The target is a Phage-Barnase-EndoU-ColicinE5/D-RelE like nuclease 3 domain-containing protein from Candidatus Buchananbacteria.

Target sequence: MSDEPSEHRLDFLVQNEGIAKGWKVILTNQCLQYHINKYGKNRPELLNNNFIDKDIQEAIENPDYVYPSIKKVFGRIKKRKTIVFYKEKVNRTFILNGKEMKYFVKIVIRRKRGKILDIVTALITPNINEGKLCQPLTKI

Starting nanobody binder, numbered sequentially: EVQLVESGGGLVQAGGSLRLSCVASGITVEDSALAWYRQPPGNERDWVATIYGNMLIYADSVKGRFTVSRDNAKNTLYLQMNSLEPEDTATYYCWDNGNDIWGQGTLVTVSS

Here is the predicted structure of the unmutated complex.
């Protein structure tokens, strides 16, 4: 197996209908180290040995929801250049503050160049916050 | 130096219970992202459960049967295993995500 640590670790393909169908989504070694590992500190996502190569793949290739990235700035809704993919893992138990929560794998993706997208970050979350602000995308 | 030492493994009948301990040094279990893994004979290590702060995450295969807890005064992580099945037979490890440190493991054998 070839070790290529310089640019990317894994590749995935966008399956959703739209202009980006068939575009490559890459997970870079830099994203893995800086954003997902967060400088090698306490990342509960990494405590599951399926997160990097299976959970991320499933969330990109067969998402339950896709949203534009949105934030509020001074009371205004501002769209960002990133796209957010969500996959619910219904067969996992996630307890937060003593309460059982939904388990979503959330992947934030941006256009890097040409037909290449890269993963900005990936995490586990109990909520789909973008769904409070806008409808999900059906095409990307 | 970070060290993790598991104990409490042994032979138990199906349907029985067992409590594993993981004593930590060089880290504080209260502030650390820690996991239990298990390795069935002849198989890869499988994730069992995660604890970090107020977050607990369990694999589906152990849902409702296993419970992770901490004793901060003893700097110890626990895995309470109930309703054990022969498929739970494995060497159980604790893992410290922050330092990528594993314990030596403790063997659990569940007989029918």
């Amino acid at each position: 197996m070839s070790d290529e640590p310089s640019e990317h670790r894994l590749d995935f393909l966008v399956q959703n209908e739209g202009i980006a169908k068939g575009w490559k989504v890459i997970l870079t070694n830099q994203c893995l180290q800086y954003h997902i590992n967060k400088y090698g500190k306490n990342r509960p996502e990494l405590l599951n040995n399926n997160f990097i190569d299976k959970d991320i793949q499933e969330a990109i290739e067969n998402p339950d929801y896709v949203y534009p990235s949105i934030k509020k700035v001074f009371g205004r809704i501002k769209k960002r250049k990133t796209i957010v993919f969500y996959k619910e893992k219904v067969n996992r138990t996630f307890i937060l503050n003593g309460k059982e929560m939904k388990y979503f794998v959330k992947i934030v993706i941006r256009r890097k160049r040409g037909k290449i997208l890269d993963i900005v970050t990936a995490l586990i979350t109990p909520n789909i916050n973008e769904g409070k602000l806008c409808q999900p995308l059906t095409k990307i | 130096e970070v060290q993790l030492v598991e104990s409490g493994g042994g032979l138990v009948q199906a349907g029985g219970s067992l409590r594993l301990s993981c004593v930590a040094s060089g880290i504080t279990v209260e502030d650390s992202a820690l996991a239990w893994y298990r390795q069935p004979p002849g198989n890869e290590r499988d994730w069992v459960a995660t604890i970090y702060g107020n977050m607990l995450i369990y694999a589906d295969s152990v849902k409702g049967r296993f419970t992770v807890s901490r004793d901060n005064a003893k700097n110890t992580l626990y895995l309470q295993m109930n309703s054990l099945e022969p498929e739970d037979t494995a060497t159980y490890y604790c893992w410290d995500n922050g330092n990528d440190i594993w314990g030596q493991g403790t063997l659990v054998t569940v007989s029918s």

Every structure and change in binding described here is predicted, not measured.

Problem 1. The binder takes Ser32 to Thr in CDR1, plus Tyr52 to Trp, Leu56 to Val and Tyr58 to Met in CDR2. Ser32 has no lasting contact, Tyr52 touches target Asn42, and Leu56 and Tyr58 pair backbones with target Ile95 and Thr93. What happens?

Solution. Predicted binding is far weaker, so the starting design remains the parent. No reliable complex emerges to show which swap is responsible.

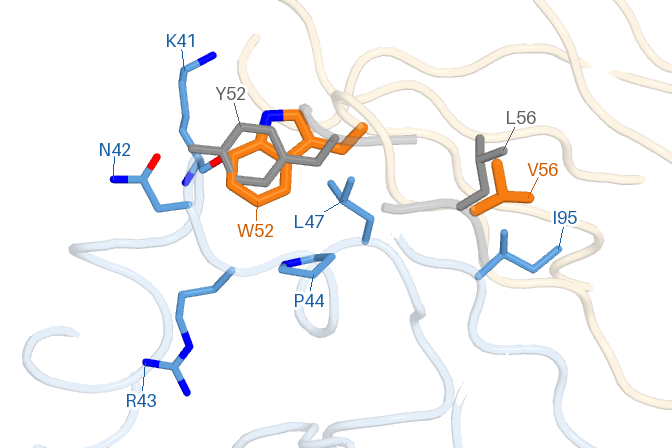
Tyr52 to Trp and Leu56 to Val near target Asn42 and Ile95, with old side chains gray, new ones orange and target residues blue. Each close-up shows one of several predicted models, with close polar atoms joined by dashes; the text counts only contacts that most of the models share.

Problem 2. Binder Gly53 makes no regular contact, while Tyr58 lies against target Thr93. What follows from Gly53 to Lys and Tyr58 to Thr?

Solution. Computed binding goes up, and this candidate becomes the parent. Thr58 keeps the backbone pairing and adds a hydrogen bond to target Thr93, while Lys53 finds no steady partner. A small, strand-favoring hydroxyl side chain plausibly suits this strand edge, though neither swap is tested alone.

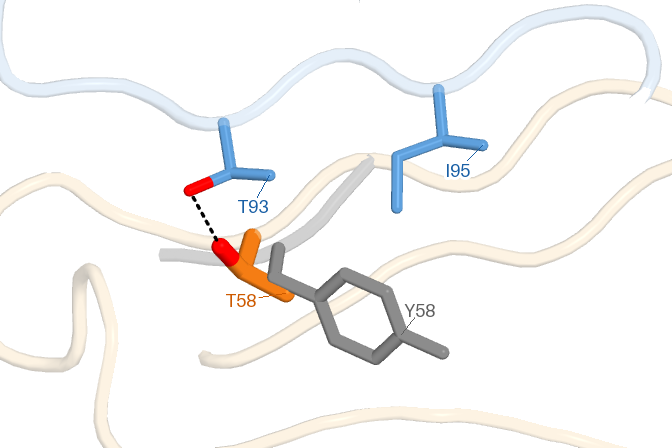
Tyr58 to Thr beside target Thr93 and Ile95.

Problem 3. Consider Leu34 to Thr, Tyr52 to Phe, Asn54 to Thr and Leu56 to Glu. On the target, the old residues respectively graze Leu47, hydrogen-bond to Lys41 and Asn42, hydrogen-bond to Asn97, and pair with Ile95. How does the candidate fare?

Solution. Computed binding goes down sharply, with no dependable placement. Losing the tyrosine hydroxyl or putting charge beside target Ile95 might contribute.

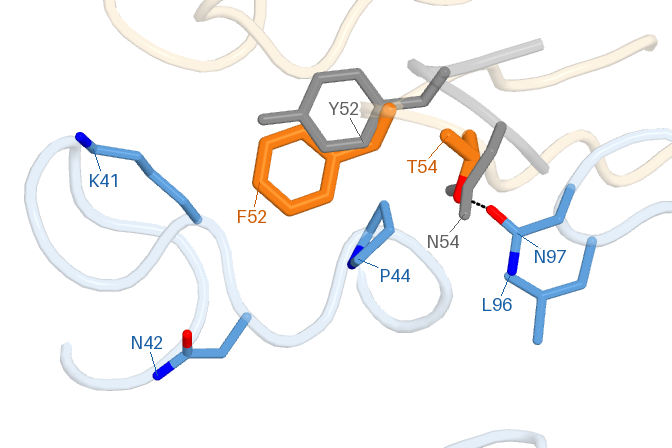
Asn54 to Thr and Tyr52 to Phe near target Asn97, Lys41 and Asn42.

Problem 4. Binder Met55 rests on target Pro44, Phe94 and Leu96, while Leu34, Tyr52 and Thr58 meet target Leu47, Asn42 and Thr93. What comes of Leu34 to Asp, Tyr52 to Arg, Met55 to Tyr and Thr58 to Ser?

Solution. Predicted binding is much weaker, and the docking is uncertain. Position 34 usually faces a nanobody's core, where aspartate could disturb the fold.

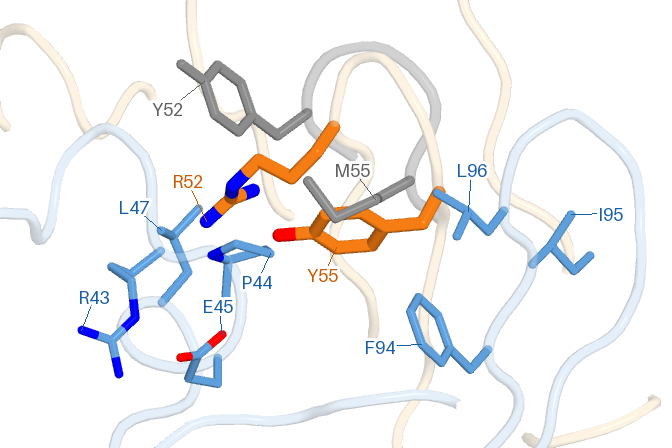
Met55 to Tyr and Tyr52 to Arg, overlaid on the parent's pose, near target Pro44, Phe94 and Leu96.

Problem 5. Binder Ala33 and, faintly, Leu34 touch target Leu47; Tyr52 and Leu56 meet target Asn42 and Ile95. What about Ala33 to Thr, Leu34 to Gly, Tyr52 to Trp and Leu56 to Arg?

Solution. Computed binding goes far down. Glycine may leave a hole in the binder's core, but no trustworthy complex confirms this.

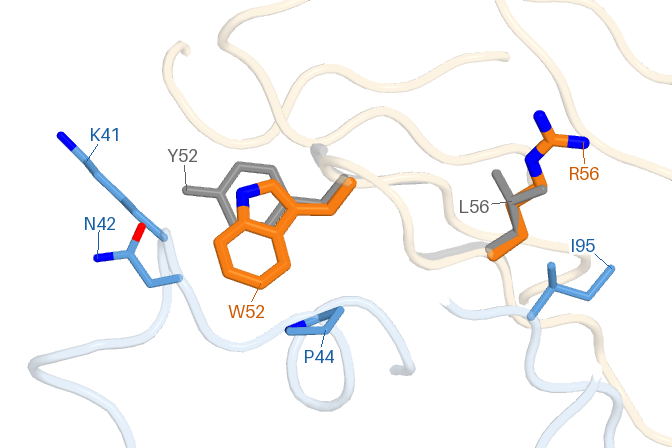
Tyr52 to Trp and Leu56 to Arg, overlaid on the parent's pose, near target Asn42 and Ile95.

Problem 6. In CDR2, Ile57 nestles among target Pro44, Arg92, Phe94 and Tyr103, and Asn54 bonds to target Asn97. Binder Ala33 and Leu34 border target Leu47. How do Ala33 to Ser, Leu34 to Ile, Asn54 to Glu and Ile57 to Leu perform?

Solution. Together they make predicted binding far weaker. The binder's position is unresolved, so contacts cannot explain the loss.

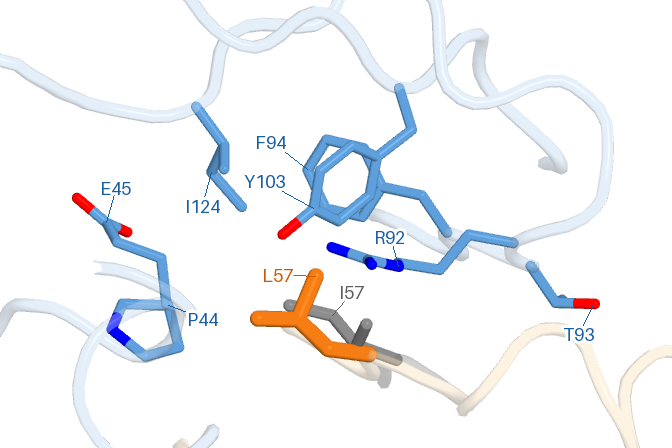
Ile57 to Leu, overlaid on the parent's pose, among target Pro44, Phe94 and Tyr103.

Problem 7. This candidate carries Ala33 to Pro, Asn54 to Tyr, Leu56 to Trp and, in CDR3, Asn97 to Ser. Binder Ala33 and Asn97 touch target Leu47; Asn54 and Leu56 pair with the target's Asn97 and Ile95. Which way does the prediction move?

Solution. Computed binding goes down steeply, leaving no credible pose. Proline may distort CDR1, or the two large rings may crowd the paired strands.

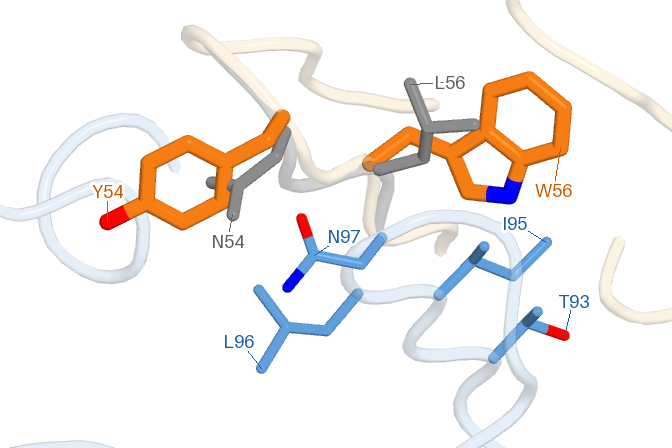
Asn54 to Tyr and Leu56 to Trp, overlaid on the parent's pose, beside target Ile95 and Asn97.

Problem 8. Binder Ala35, Thr50 and, marginally, Leu34 surround target Leu47. Thr50 also meets target Pro44, and Leu56 meets target Ile95. What do Leu34 to Ile, Ala35 to Leu, Thr50 to Ser and Leu56 to Phe do?

Solution. Predicted binding is weaker. Phe56 preserves the backbone pairing and reaches target Thr93, but Ile34 disengages, Leu35 only skims the target, and Ser50 just brushes target Glu45. The seat for target Pro44 and Leu47 probably fits less closely.

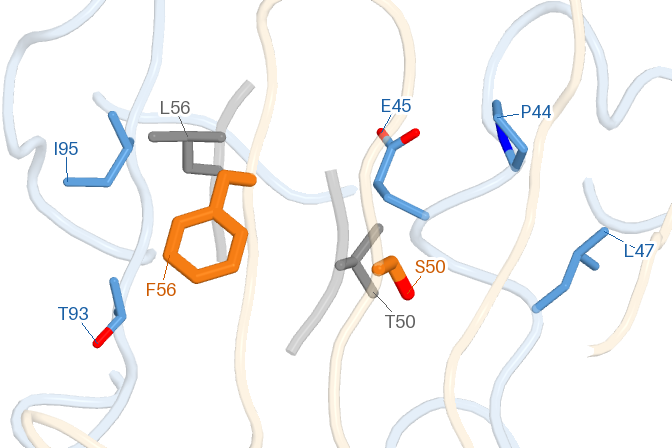
Leu56 to Phe and Thr50 to Ser near target Pro44, Leu47 and Ile95.

Problem 9. Binder Ala35 and Asn97 both lean on target Leu47. What results from Ala35 to Val and Asn97 to Asp?

Solution. Predicted binding is essentially unchanged, and the parent stays. Both replacements still touch target Leu47. Binder Asp60 gains a salt bridge to target Lys89, perhaps offset by hydrogen bonds that binder Tyr37 and Tyr52 lose to the target's backbone.

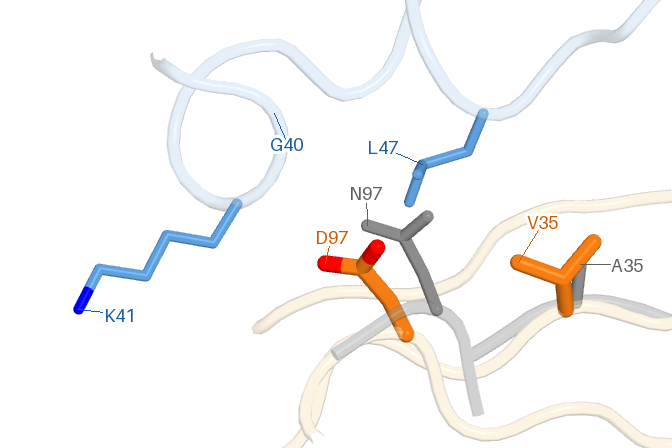
Asn97 to Asp and Ala35 to Val near target Lys41 and Leu47.

Problem 10. Binder Met55 covers target Pro44, Phe94 and Leu96, and Trp95 in CDR3 touches target Leu47. How does Met55 to Phe with Trp95 to Phe turn out?

Solution. Computed binding goes down greatly, without a convincing pose. A rigid ring may fit poorly where methionine bends, or shrinking tryptophan may remove support.

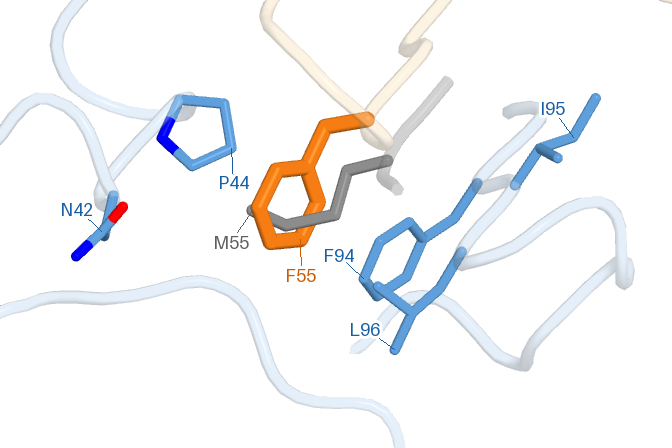
Met55 to Phe near target Pro44, Phe94 and Leu96.

Problem 11. CDR2 receives Tyr52 to Trp, Met55 to Val, Leu56 to Pro and Ile57 to Tyr. In the parent, Tyr52 meets target Asn42, Leu56 pairs with target Ile95, and the other two share target Pro44 and Phe94. What is the effect?

Solution. Predicted binding is far weaker, and no clear complex forms. Proline lacks a backbone NH and could interrupt strand pairing, though the other swaps may contribute.

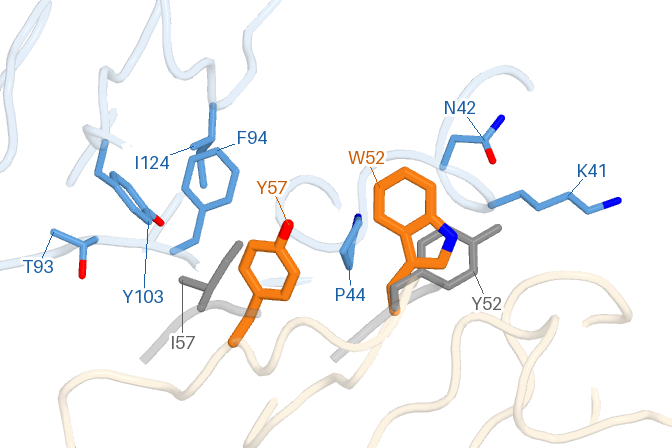
Ile57 to Tyr and Tyr52 to Trp near target Asn42, Phe94 and Tyr103.

Problem 12. Binder Tyr52 bonds to target Lys41 and Asn42, and Thr58 to target Thr93; binder Trp95 and Asn97 touch target Leu47. What follows Tyr52 to Glu, Thr58 to Arg, Trp95 to Tyr and Asn97 to Leu?

Solution. Computed binding goes down heavily. The arrangement is uncertain, so lost side-chain hydrogen bonds are only a possible cause.

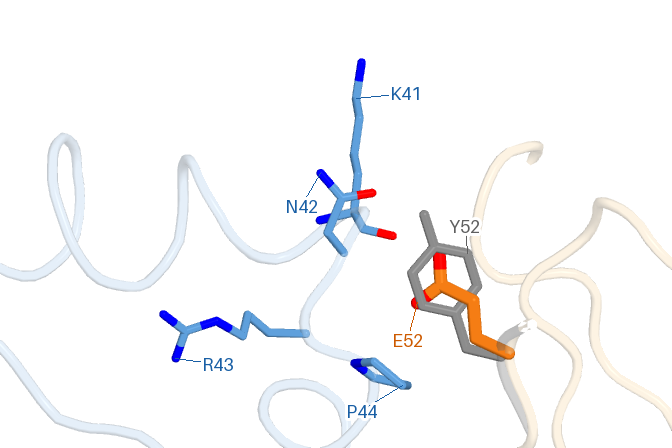
Tyr52 to Glu near target Lys41, Asn42 and Arg43.

Problem 13. Take Ile57 to Met and Asn97 to His. The isoleucine contacts target Pro44, Arg92, Phe94 and Tyr103, and the asparagine contacts target Leu47. How does this compare with the parent?

Solution. Predicted binding is stronger, and both swaps carry forward. Met57 trades target Arg92 for Ile124, while His97 keeps target Leu47 and hydrogen-bonds to target Asn42. Fuller hydrophobic contact, the new bond, or both may explain the gain.

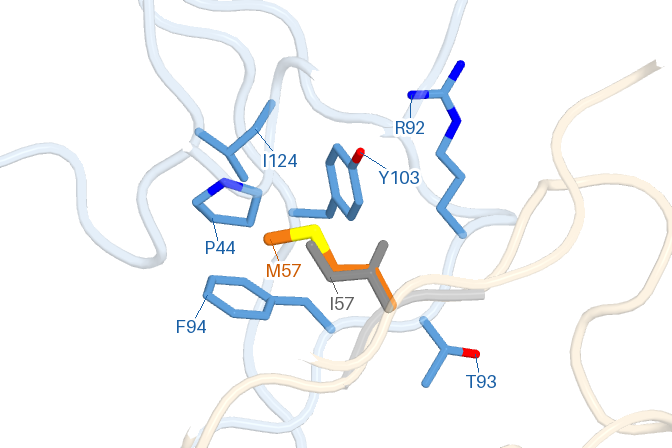
Ile57 to Met among target Pro44, Phe94, Tyr103 and Ile124.

Problem 14. Binder Leu34 and Gly98 graze target Leu47 and Asn42, respectively. Tyr52 rests on target Asn42 and Pro44, and Met57 occupies the pocket by target Phe94. What do Leu34 to Arg, Tyr52 to Phe, Met57 to Ile and Gly98 to Ala bring?

Solution. Computed binding goes down by a wide margin. Phe52 keeps its contacts, but Ile57 loses target Pro44 and Ile124, and neither Arg34 nor Ala98 engages. Binder Ala33 and Ala35 both release target Leu47, suggesting that arginine between them disturbs their strand.

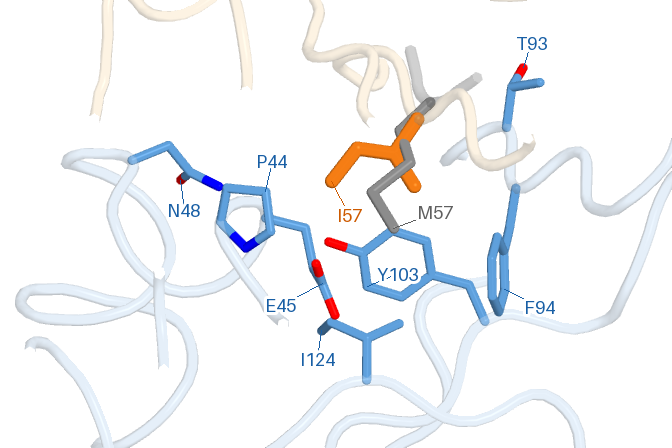
Met57 to Ile near target Pro44, Glu45, Phe94 and Ile124.

Problem 15. Binder Tyr52 still touches target Asn42 and Pro44, Met57 fills its pocket, Gly98 brushes target Asn42, and Asp100 has no lasting partner. What of Tyr52 to Gln, Met57 to Leu, Gly98 to Ala and Asp100 to Lys?

Solution. Computed binding goes up, and all four swaps are kept. Gln52 retains target Asn42 and hydrogen-bonds to the backbone of target Arg43. Leu57 holds target Pro44, Phe94, Tyr103 and Ile124, while Ala98 and Lys100 make no steady contact. Glutamine's flexible amide may suit this loop, but its share cannot be isolated.

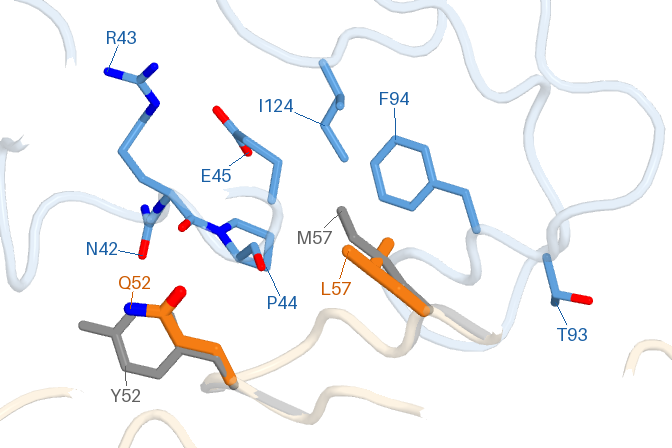
Met57 to Leu and Tyr52 to Gln near target Asn42, Arg43, Phe94 and Ile124.

This candidate is the best overall, with predicted binding far stronger than at the start: EVQLVESGGGLVQAGGSLRLSCVASGITVEDSALAWYRQPPGNERDWVATIQKNMLLTADSVKGRFTVSRDNAKNTLYLQMNSLEPEDTATYYCWDHANKIWGQGTLVTVSS

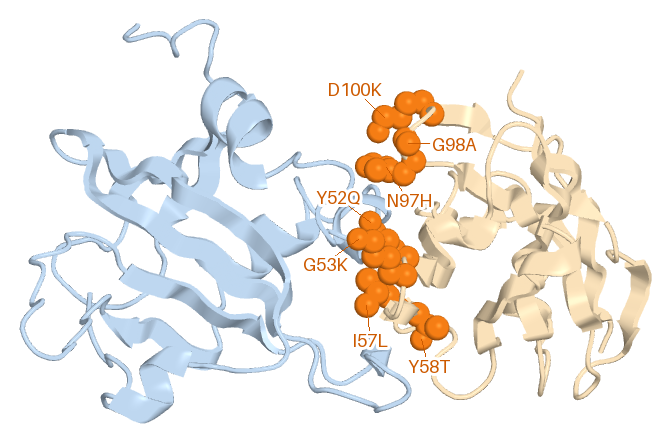
The final complex, with target pale blue, binder pale orange and side chains that differ from the start as orange spheres.

The predictions favor a CDR2 that pairs backbones with the target, joining binder Asn54, Leu56 and Thr58 to target Asn97, Ile95 and Thr93. Between these, they favor nonaromatic hydrophobic side chains over target Pro44 and Phe94: methionine at 55, and leucine or methionine at 57, reaching target Ile124. Hydrogen-bonding Gln52 and Thr58 accompany gains. Target Leu47 sits against the binder's small Ala33, Ala35 and Thr50, along with His97, while framework Tyr37 bonds to its backbone; valine at 35 appears tolerated.

The predictions disfavor every candidate that replaces binder Leu34, Asn54, Met55, Leu56 or Trp95, or puts tryptophan, phenylalanine or a charged residue at 52. Those swaps always come with others, so they warrant caution without being individually proven harmful.